# A nanobody against YusZ, swap by swap

A valine on a β-strand of YusZ, an oxidoreductase from Paenibacillus larvae, marked the site. It offered both backbone and side chain to the nanobody's CDR3, amid largely hydrophobic strands and helices.

Target sequence: MEVNFFGTVAVTKEVLPFMREQGRGKIVLISSISGRVGFPSLAPYAASKFALEGFAESLRHEASPLGIDIILIEPGPFQTGIWEKSISSAQDRIAHSCLKKETARLEKEIRKSAASAGNPMDVIEILLQSLRAKHPKLRYTVGKGIRPTLAAKAFFPWRSFEKIVQRMLSKD

Starting nanobody: QLQLVESGGGLVQAGGSMRLSCAASGSGTTVLSGWHRQAPGKQRELVAAIYNSKKDYDDSVKGRFTISRDNTKNTVYLQMNSLKVEDTAVYYCARLVQLGILVLYWGQGTQVTVSS

Computed backbone of the complex, before any changes:
């Protein structure tokens, strides 16, 4: 559980009383597909994003009756990095550092996917969708292949899904 | 804490023009600025948004309204042309701000009344 998760919780707790008094508010948390699916060489990053998913889900049950929307945006790992690079902060630097510590094989696949991935404007467009919605969903995914991956995890036994992930990362 | 102050509202005849301003004070990195409106008996709706160099508009105001910003004054504008009676609403400026999380802030609102 890194500084990013606990820092996020601390800021959320500081903002909530103001929104509760107003009877309205929107809080948007930038998560990742890595908060839903563990991939090799991303364990500490995935752990912090899984914690964020649990925090948001639990908080949404408490916040919605108060008129406060808790919203998760779930980009792919490389789209998260592109987004965070375009929004300058200490959290962006920590996320990029974690990605740089991955294996050369995984880093190569992330770079290859990033070359074909959308830009940070894809995240902003999903943000706009969530802000326009009368009753926003808890989760909004960003990027191609994300929904099929989540569906596969939901419907297949772990052993089958594990093989799918291994094939996705297989080269030679 | 971010504070947003709207100005420029009032009464205008149909076909007329009006410019709303929203000055911001306080801290936080703005990700997106926008204008919402709430007509009597209706829910608040996003009318226009600006982020980076891109602008987005609700279909009902495309071609008539223009959002812009002046970063030196930390101010966002809404130019409203060819106003219609159905544009009558309270207009709220809004900012989505990065504080480690993304938080949406609103101003107090300014009344725009379009008479026939």
């Amino acid at each position: 559980m890194e500084v990013n998760f606990f820092g996020t919780v601390a800021v959320t707790k500081e903002v909530l009383p103001f929104m509760r008094e107003q009877g309205r508010g929107k809080i948007v948390l930038i998560s990742s597909i890595s908060g839903r699916v563990g991939f090799p060489s991303l364990a500490p990053y995935a752990a912090s994003k899984f914690a964020l998913e649990g925090f948001a889900e639990s908080l949404r049950h408490e916040a919605s009756p108060l008129g406060i929307d808790i919203i998760l945006i779930e980009p792919g790992p490389f789209q998260t990095g592109i987004w965070e690079k375009s929004i300058s902060s200490a959290q962006d630097r920590i996320a990029h550092s974690c990605l740089k510590k991955e294996t050369a094989r995984l880093e190569k696949e992330i770079r290859k996917s990033a070359a074909s991935a959308g830009n940070p404007m894809d995240v902003i467009e999903i943000l706009l969708q969530s802000l326009r919605a009368k009753h926003p969903k808890l989760r909004y995914t960003v990027g191609k292949g994300i929904r099929p991956t989540l569906a596969a995890k939901a419907f297949f036994p772990w052993r089958s899904f594990e093989k799918i992930v291994q094939r996705m990362l297989s080269k030679d | 804490q971010l504070q947003l102050v709207e100005s420029g509202g009032g009464l205008v005849q149909a076909g007329g023009s009006m410019r709303l301003s929203c000055a911001a004070s306080g801290s936080g990195t703005t990700v997106l600025s926008g204008w919402h409106r709430q007509a009597p008996g209706k829910q608040r709706e996003l009318v226009a948004a600006i982020y980076n160099s891109k602008k987005d508009y609700d279909d009902s105001v495309k071609g008539r309204f223009t959002i812009s910003r002046d970063n030196t004054k930390n101010t966002v504008y809404l130019q409203m042309n060819s106003l219609k009676v159905e544009d009558t609403a309270v207009y709220y400026c809004a900012r989505l701000v990065q504080l480690g999380i993304l938080v949406l802030y609103w101003g107090q609102g300014t009344q725009v009344t379009v008479s026939s």

All structures and binding effects here were computed from predicted interfaces, not measured. Numbering runs sequentially along each chain, with no antibody scheme. Every swap was made in the binder, on the best design so far, called the reference.

## N52G

N52, in CDR2, only grazed target M121 and I124. Against the starting design, the predicted outcome of N52G was a wash. Glycine made no lasting contact, so the asparagine probably contributed little, and the reference stood.

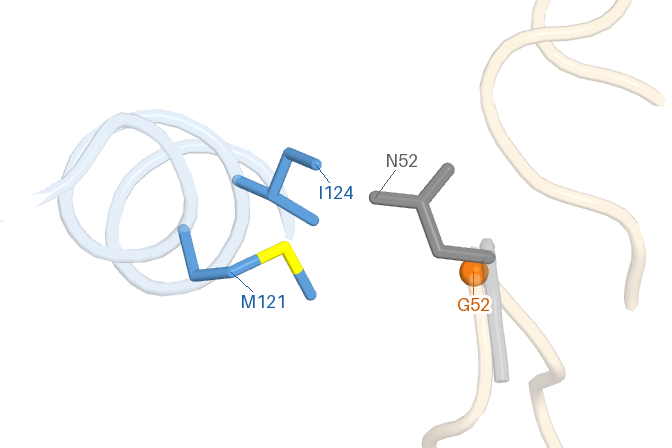
N52G beside target M121 and I124, with the old side chain gray, the new orange and target residues blue. Dashes in these pictures mark polar contacts in a single prediction; the text goes by what most predictions agree on, which may be fewer bonds.

## K54Y

K54, also in CDR2, lay against target M121 and formed a salt bridge with E125. Modelled in the complex, the K54Y mutant seemed a stronger binder, and it became the reference.

Tyrosine kept M121 without the bridge, its ring perhaps suiting the flexible, nonpolar methionine. Elsewhere, binder L32 reached target I124 and binder D58 paired with target R132, while binder Y51 left target L128, so the benefit may have been indirect.

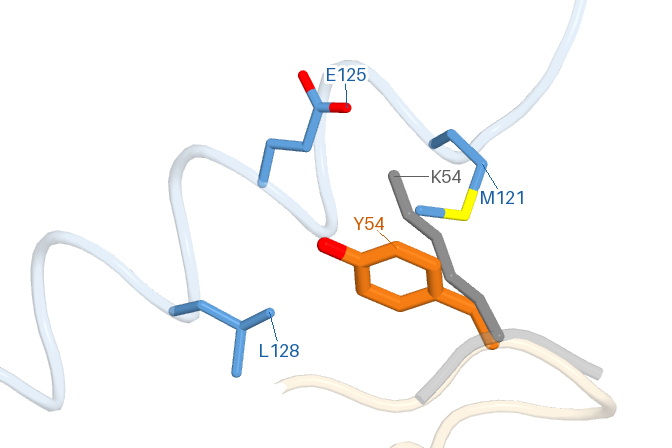
K54Y with target M121, E125 and L128.

## A49M and D58E

In CDR2, A49 brushed target L128, and D58 held the salt bridge to target R132. With A49M and D58E included, the binder was predicted to underperform the reference by far.

Methionine settled against L128, but glutamate found no steady partner. Binder D56 lost L128, and binder L46 lost its backbone hydrogen bond with R132. Crowding or the broken bridge could have been responsible; neither swap was tested alone.

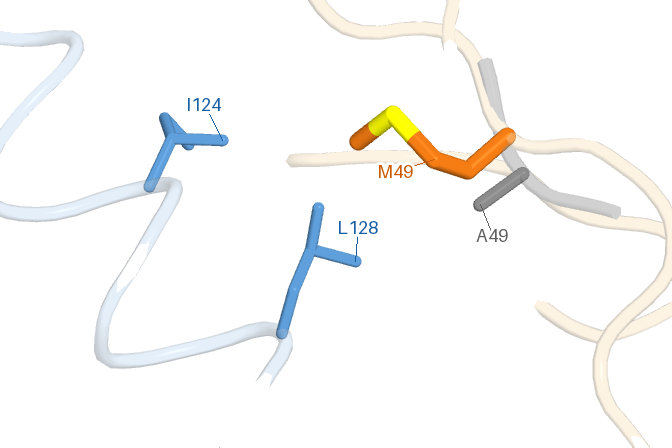
A49M with target I124 and L128.

## L99Q

L99, in CDR3, skimmed target V11 and V15. After L99Q, the modelled binder held on about as tightly as the reference, which stayed. Glutamine skimmed the same residues, suggesting a position exposed enough to accept an amide.

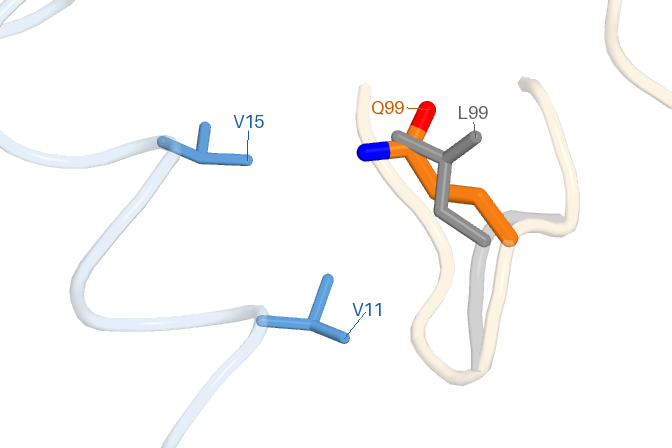
L99Q with target V11 and V15.

## L102F

L102, in CDR3, hydrogen-bonded to target V28, main chain to main chain, and nestled among V28, I30 and L127. The L102F mutant was expected to bind far less tightly than the reference.

The ring kept V28, I30 and the hydrogen bond but lost L127. Binder L46 also lost its bond to target R132, while binder Y51 met target W83. A rigid ring probably fitted poorly between strand and helix.

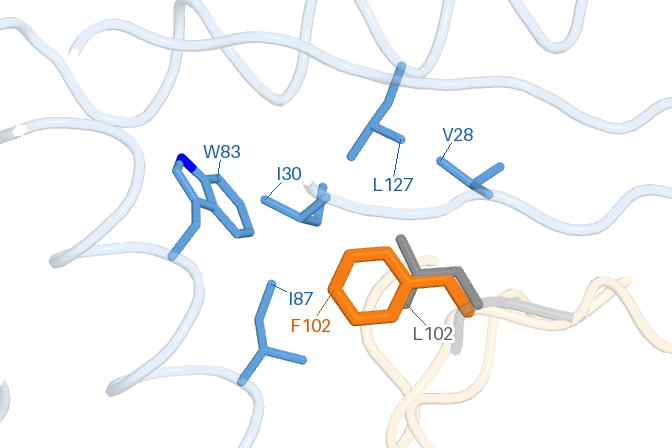
L102F with target V28, I30, W83, I87 and L127.

## I101P

I101, in CDR3, touched target T8, V11, T12 and L29. The computed outcome of I101P was a gain over the reference, and the swap was carried forward.

Proline retained only T8 and V11. Binder L99 closed onto V11, while binder V103 left target V15. Because proline restricts backbone rotation, it may have held the loop in a suitable shape; the contacts alone did not explain the gain.

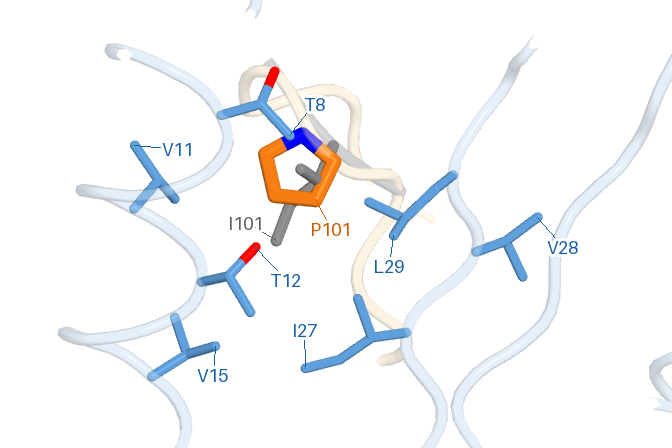
I101P with target T8, V11, T12, V15 and I27 to L29.

## T29F and L96F

T29, in CDR1, lay just within reach of target I87, and L96, in CDR3, rested on target L127. The modelled T29F and L96F mutant appeared to bind more strongly, and both swaps joined the reference.

Binder F29 had no stable contact, whereas F96 spanned target K26, V28, L127 and L131. Binder H36 and L46 gained L131 and binder V103 regained target V15, though binder L32 left target I124. A ring filling space between strand and helix was the plausible cause, but the swaps were never separated.

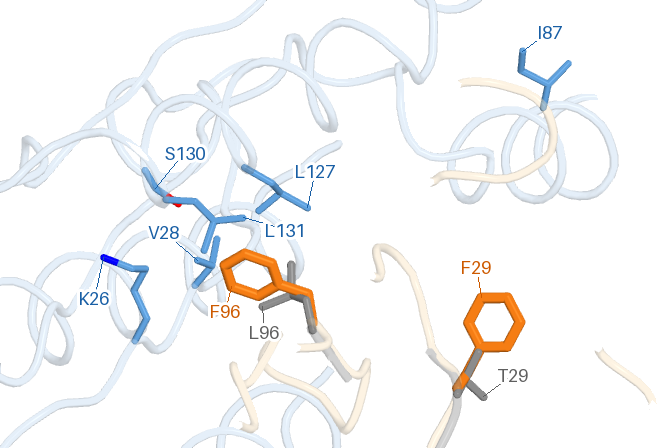
L96F and T29F with target K26, V28, I87, L127, S130 and L131.

## L104I

L104, in CDR3, paired its backbone with target K26 and leaned on K26 and L131. As long as it carried L104I, the binder was predicted to fall short of the reference.

Isoleucine kept the K26 interactions but traded L131 for target G25, and binder V31 met target W83. Branching nearer the backbone probably cost it the reach to the helix.

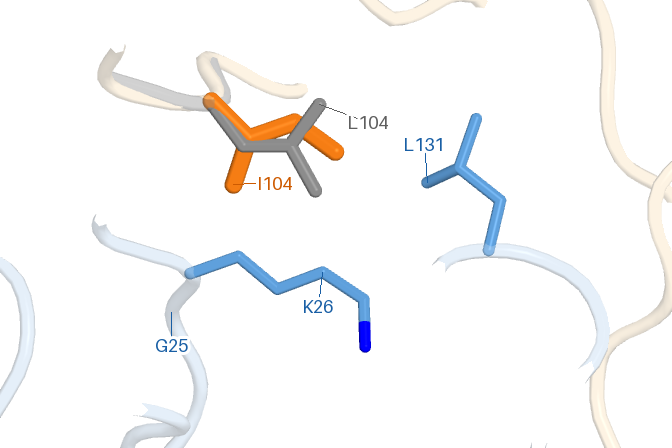
L104I with target G25, K26 and L131, the old binder laid onto the new pose.

## G100Y

G100, in CDR3, had only glancing contact with target T8. After G100Y, the predicted grip was about that of the reference, so glycine stayed.

The new residue made a backbone hydrogen bond with T8, binder F29 reached target I87 and A90, and binder V31 reached target W83. Why these additions brought no benefit was unclear.

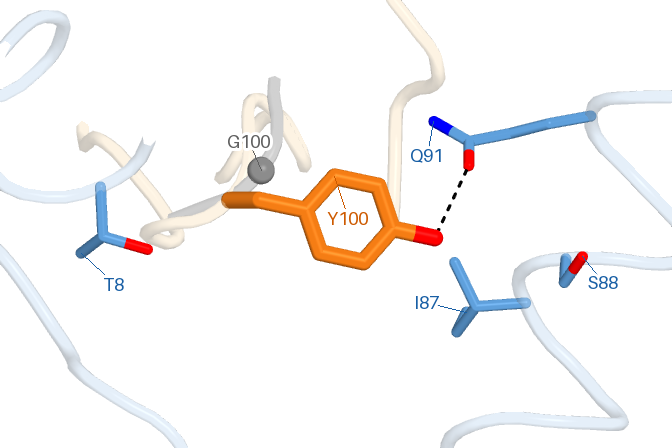
G100Y with target T8, I87, S88 and Q91, the old binder laid onto the new pose.

## V103Q

V103, in CDR3, sat against target V15. By prediction, the V103Q mutant bound far less tightly than the reference.

Glutamine still touched V15, but binder L99 lost target V11. Burying an amide without a partner is costly, which may explain the result on this nonpolar surface.

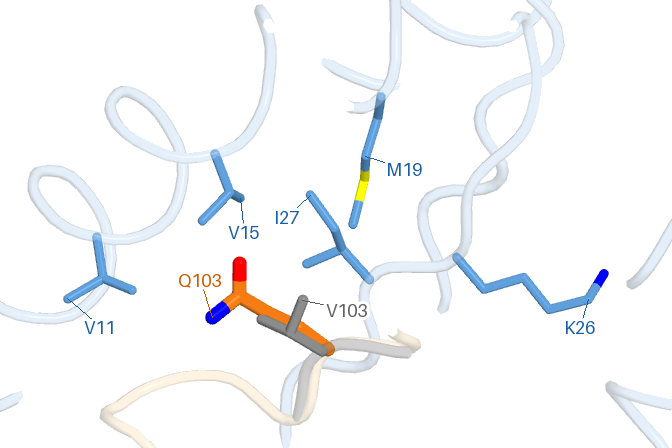
V103Q with target V11, V15, M19, K26 and I27.

## V31N and G100Y

V31, in CDR1, grazed target I124 and L127, as G100 did target T8. The computed outcome of V31N with G100Y was a heavy loss against the reference.

The pose shifted. Binder N31 bonded to the backbone of target S86 and touched I87, while Y100 merely brushed the surface around T8. Despite new contacts by binder D58 and P101, binder L32 lost target L128, and binder H36 and L46 lost target L131. Since G100Y alone was neutral, V31N was the likely cause, by itself or in combination.

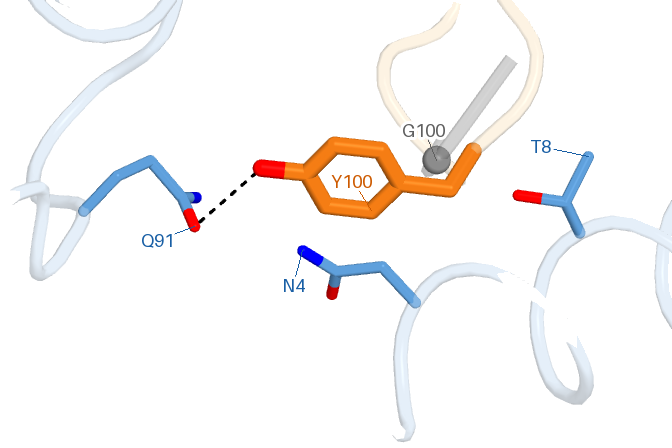
G100Y in the double mutant, with target N4, T8 and Q91.

## Y105F

Y105, at the end of CDR3, scarcely reached target V15. The modelled Y105F mutant seemed no different as a binder and was not kept. Phenylalanine made no persistent contact, so the hydroxyl was apparently dispensable.

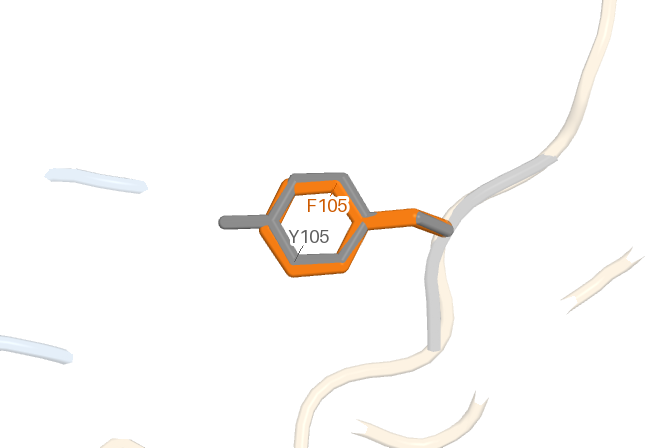
Y105F, the old binder laid onto the new pose, with no target residue near enough to draw.

## L104E

Binder L104 still lay across target K26 and L131. With L104E in place, the binder was expected to underperform the reference.

Glutamate kept the K26 contacts and added a hydrogen bond to its backbone, but lost L131. As with isoleucine, losing that hydrophobic contact probably mattered.

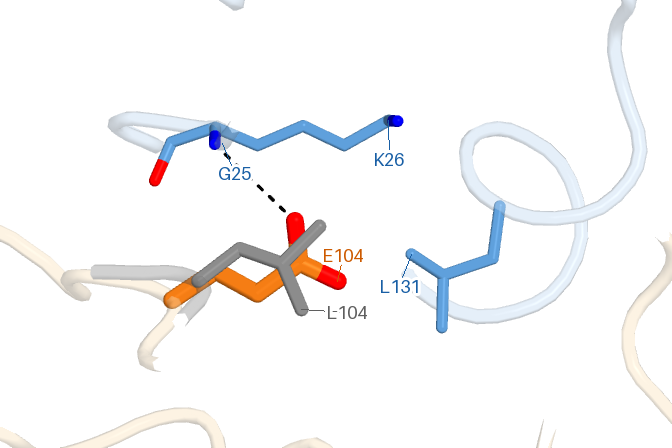
L104E with target G25, K26 and L131.

## L32K and L104W

L32, in CDR1, covered target L127 and L128, while L104 held target K26 and L131. After L32K and L104W, the predicted hold was far looser than the reference's.

The complex could not be placed reliably, leaving no contacts to interpret. A charge among leucines or an oversized ring could each have been to blame.

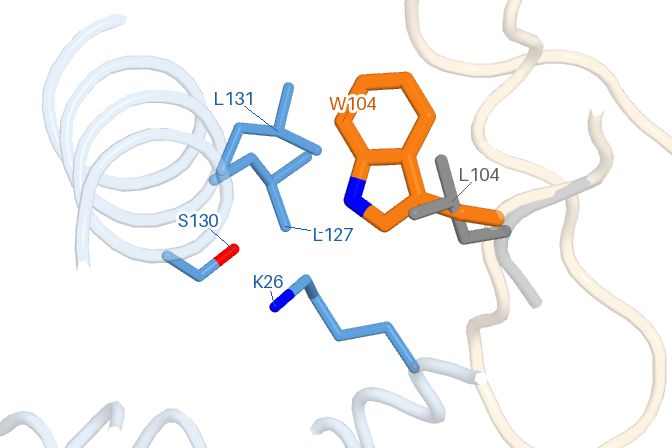
L104W with target K26, L127, S130 and L131, the mutant laid onto the earlier pose.

## L32E

Here binder L32, resting on target L127 and L128, was changed alone. The L32E mutant was expected to bind much more weakly than the reference.

Glutamate only brushed target L128 and L131, although binder V31 gained target W83. This leucine-rich face likely offered nothing to repay stripping water from a carboxylate.

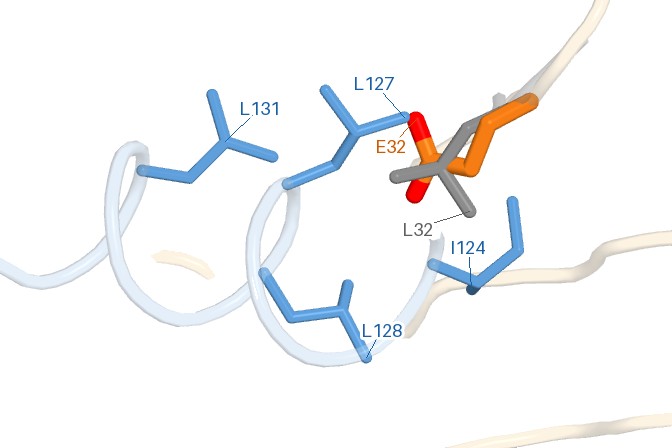
L32E with target I124, L127, L128 and L131.

## Y54G

Binder Y54 lay on target M121. Compared with the reference, Y54G was a predicted wash, and tyrosine stayed.

Glycine lost M121, but binder Y51 gained target L128, and binder V31 and L102 gained target W83. Those contacts may have compensated, or the earlier K54Y gain may have owed more to removing lysine than to adding a ring.

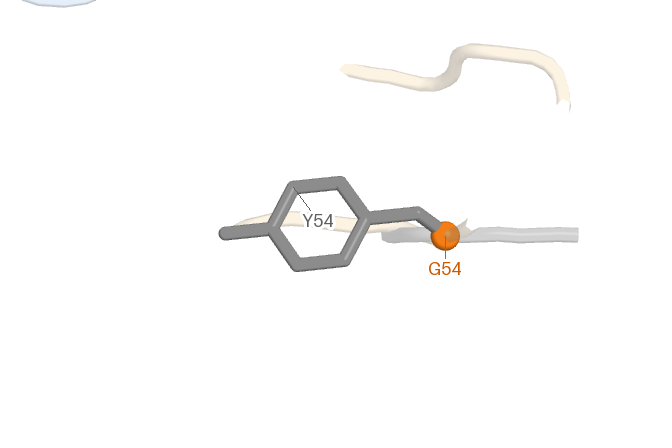
Y54G, the old binder laid onto the new pose, with no target residue in drawing range.

## Y51G and L104V

Y51, in CDR2, covered target M121 and I124, and L104 touched target K26 and L131. Modelled with Y51G and L104V, the mutant looked a far weaker binder than the reference.

Valine preserved leucine's partners, whereas glycine kept none. Binder R44, L46 and D56 lost their packing on target R24, L131 and L128, respectively, while binder F29, L32 and Y54 gained contacts. The missing ring seemed the likelier cause, though neither swap was isolated.

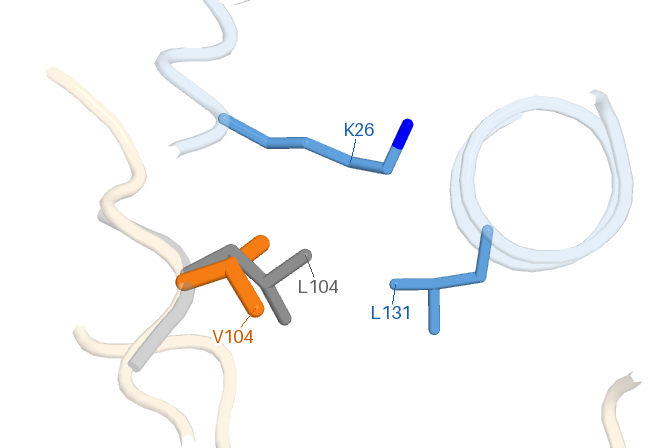
L104V with target K26 and L131, the old binder laid onto the new pose.

## What YusZ wants from a binder

The best design carried K54Y, I101P, T29F and L96F. It was predicted to bind far better than the start, with a confidently modelled interface.

Final nanobody: QLQLVESGGGLVQAGGSMRLSCAASGSGFTVLSGWHRQAPGKQRELVAAIYNSYKDYDDSVKGRFTISRDNTKNTVYLQMNSLKVEDTAVYYCARFVQLGPLVLYWGQGTQVTVSS

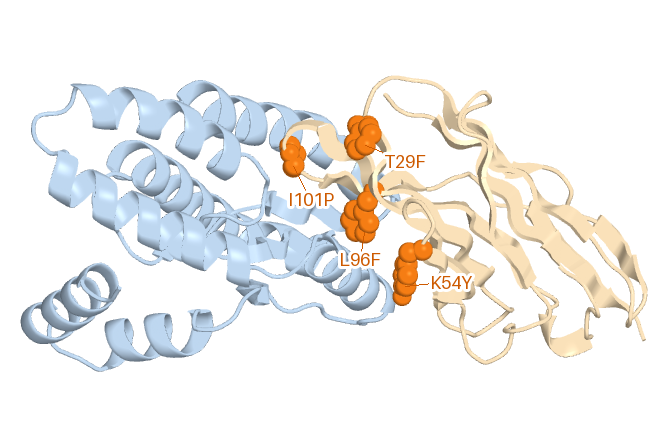
The final complex, with the target pale blue, the binder pale orange and side chains that differ from the start as orange spheres.

The predictions favored a CDR3 that paired with the target strand, binder L102 with target V28 and binder L104 with target K26. They preferred leucine at both positions, valine at 103 and proline at 101. Phenylalanine at 96 linked strand to helix, though it was only tested alongside F29.

Against the target helix from M121 to R132, they favored hydrophobic cover from binder L32 and probably Y51, with binder D56 pairing with R132. Binder positions 52, 99, 100 and 105 tolerated the single swaps tried, and 54 accepted tyrosine or glycine.

They argued against charge at binder positions 32 and 104, an amide at 103 and probably 31, phenylalanine at 102, isoleucine at 104, and A49M combined with D58E. Close nonpolar fit generally seemed to count for more than extra hydrogen bonds.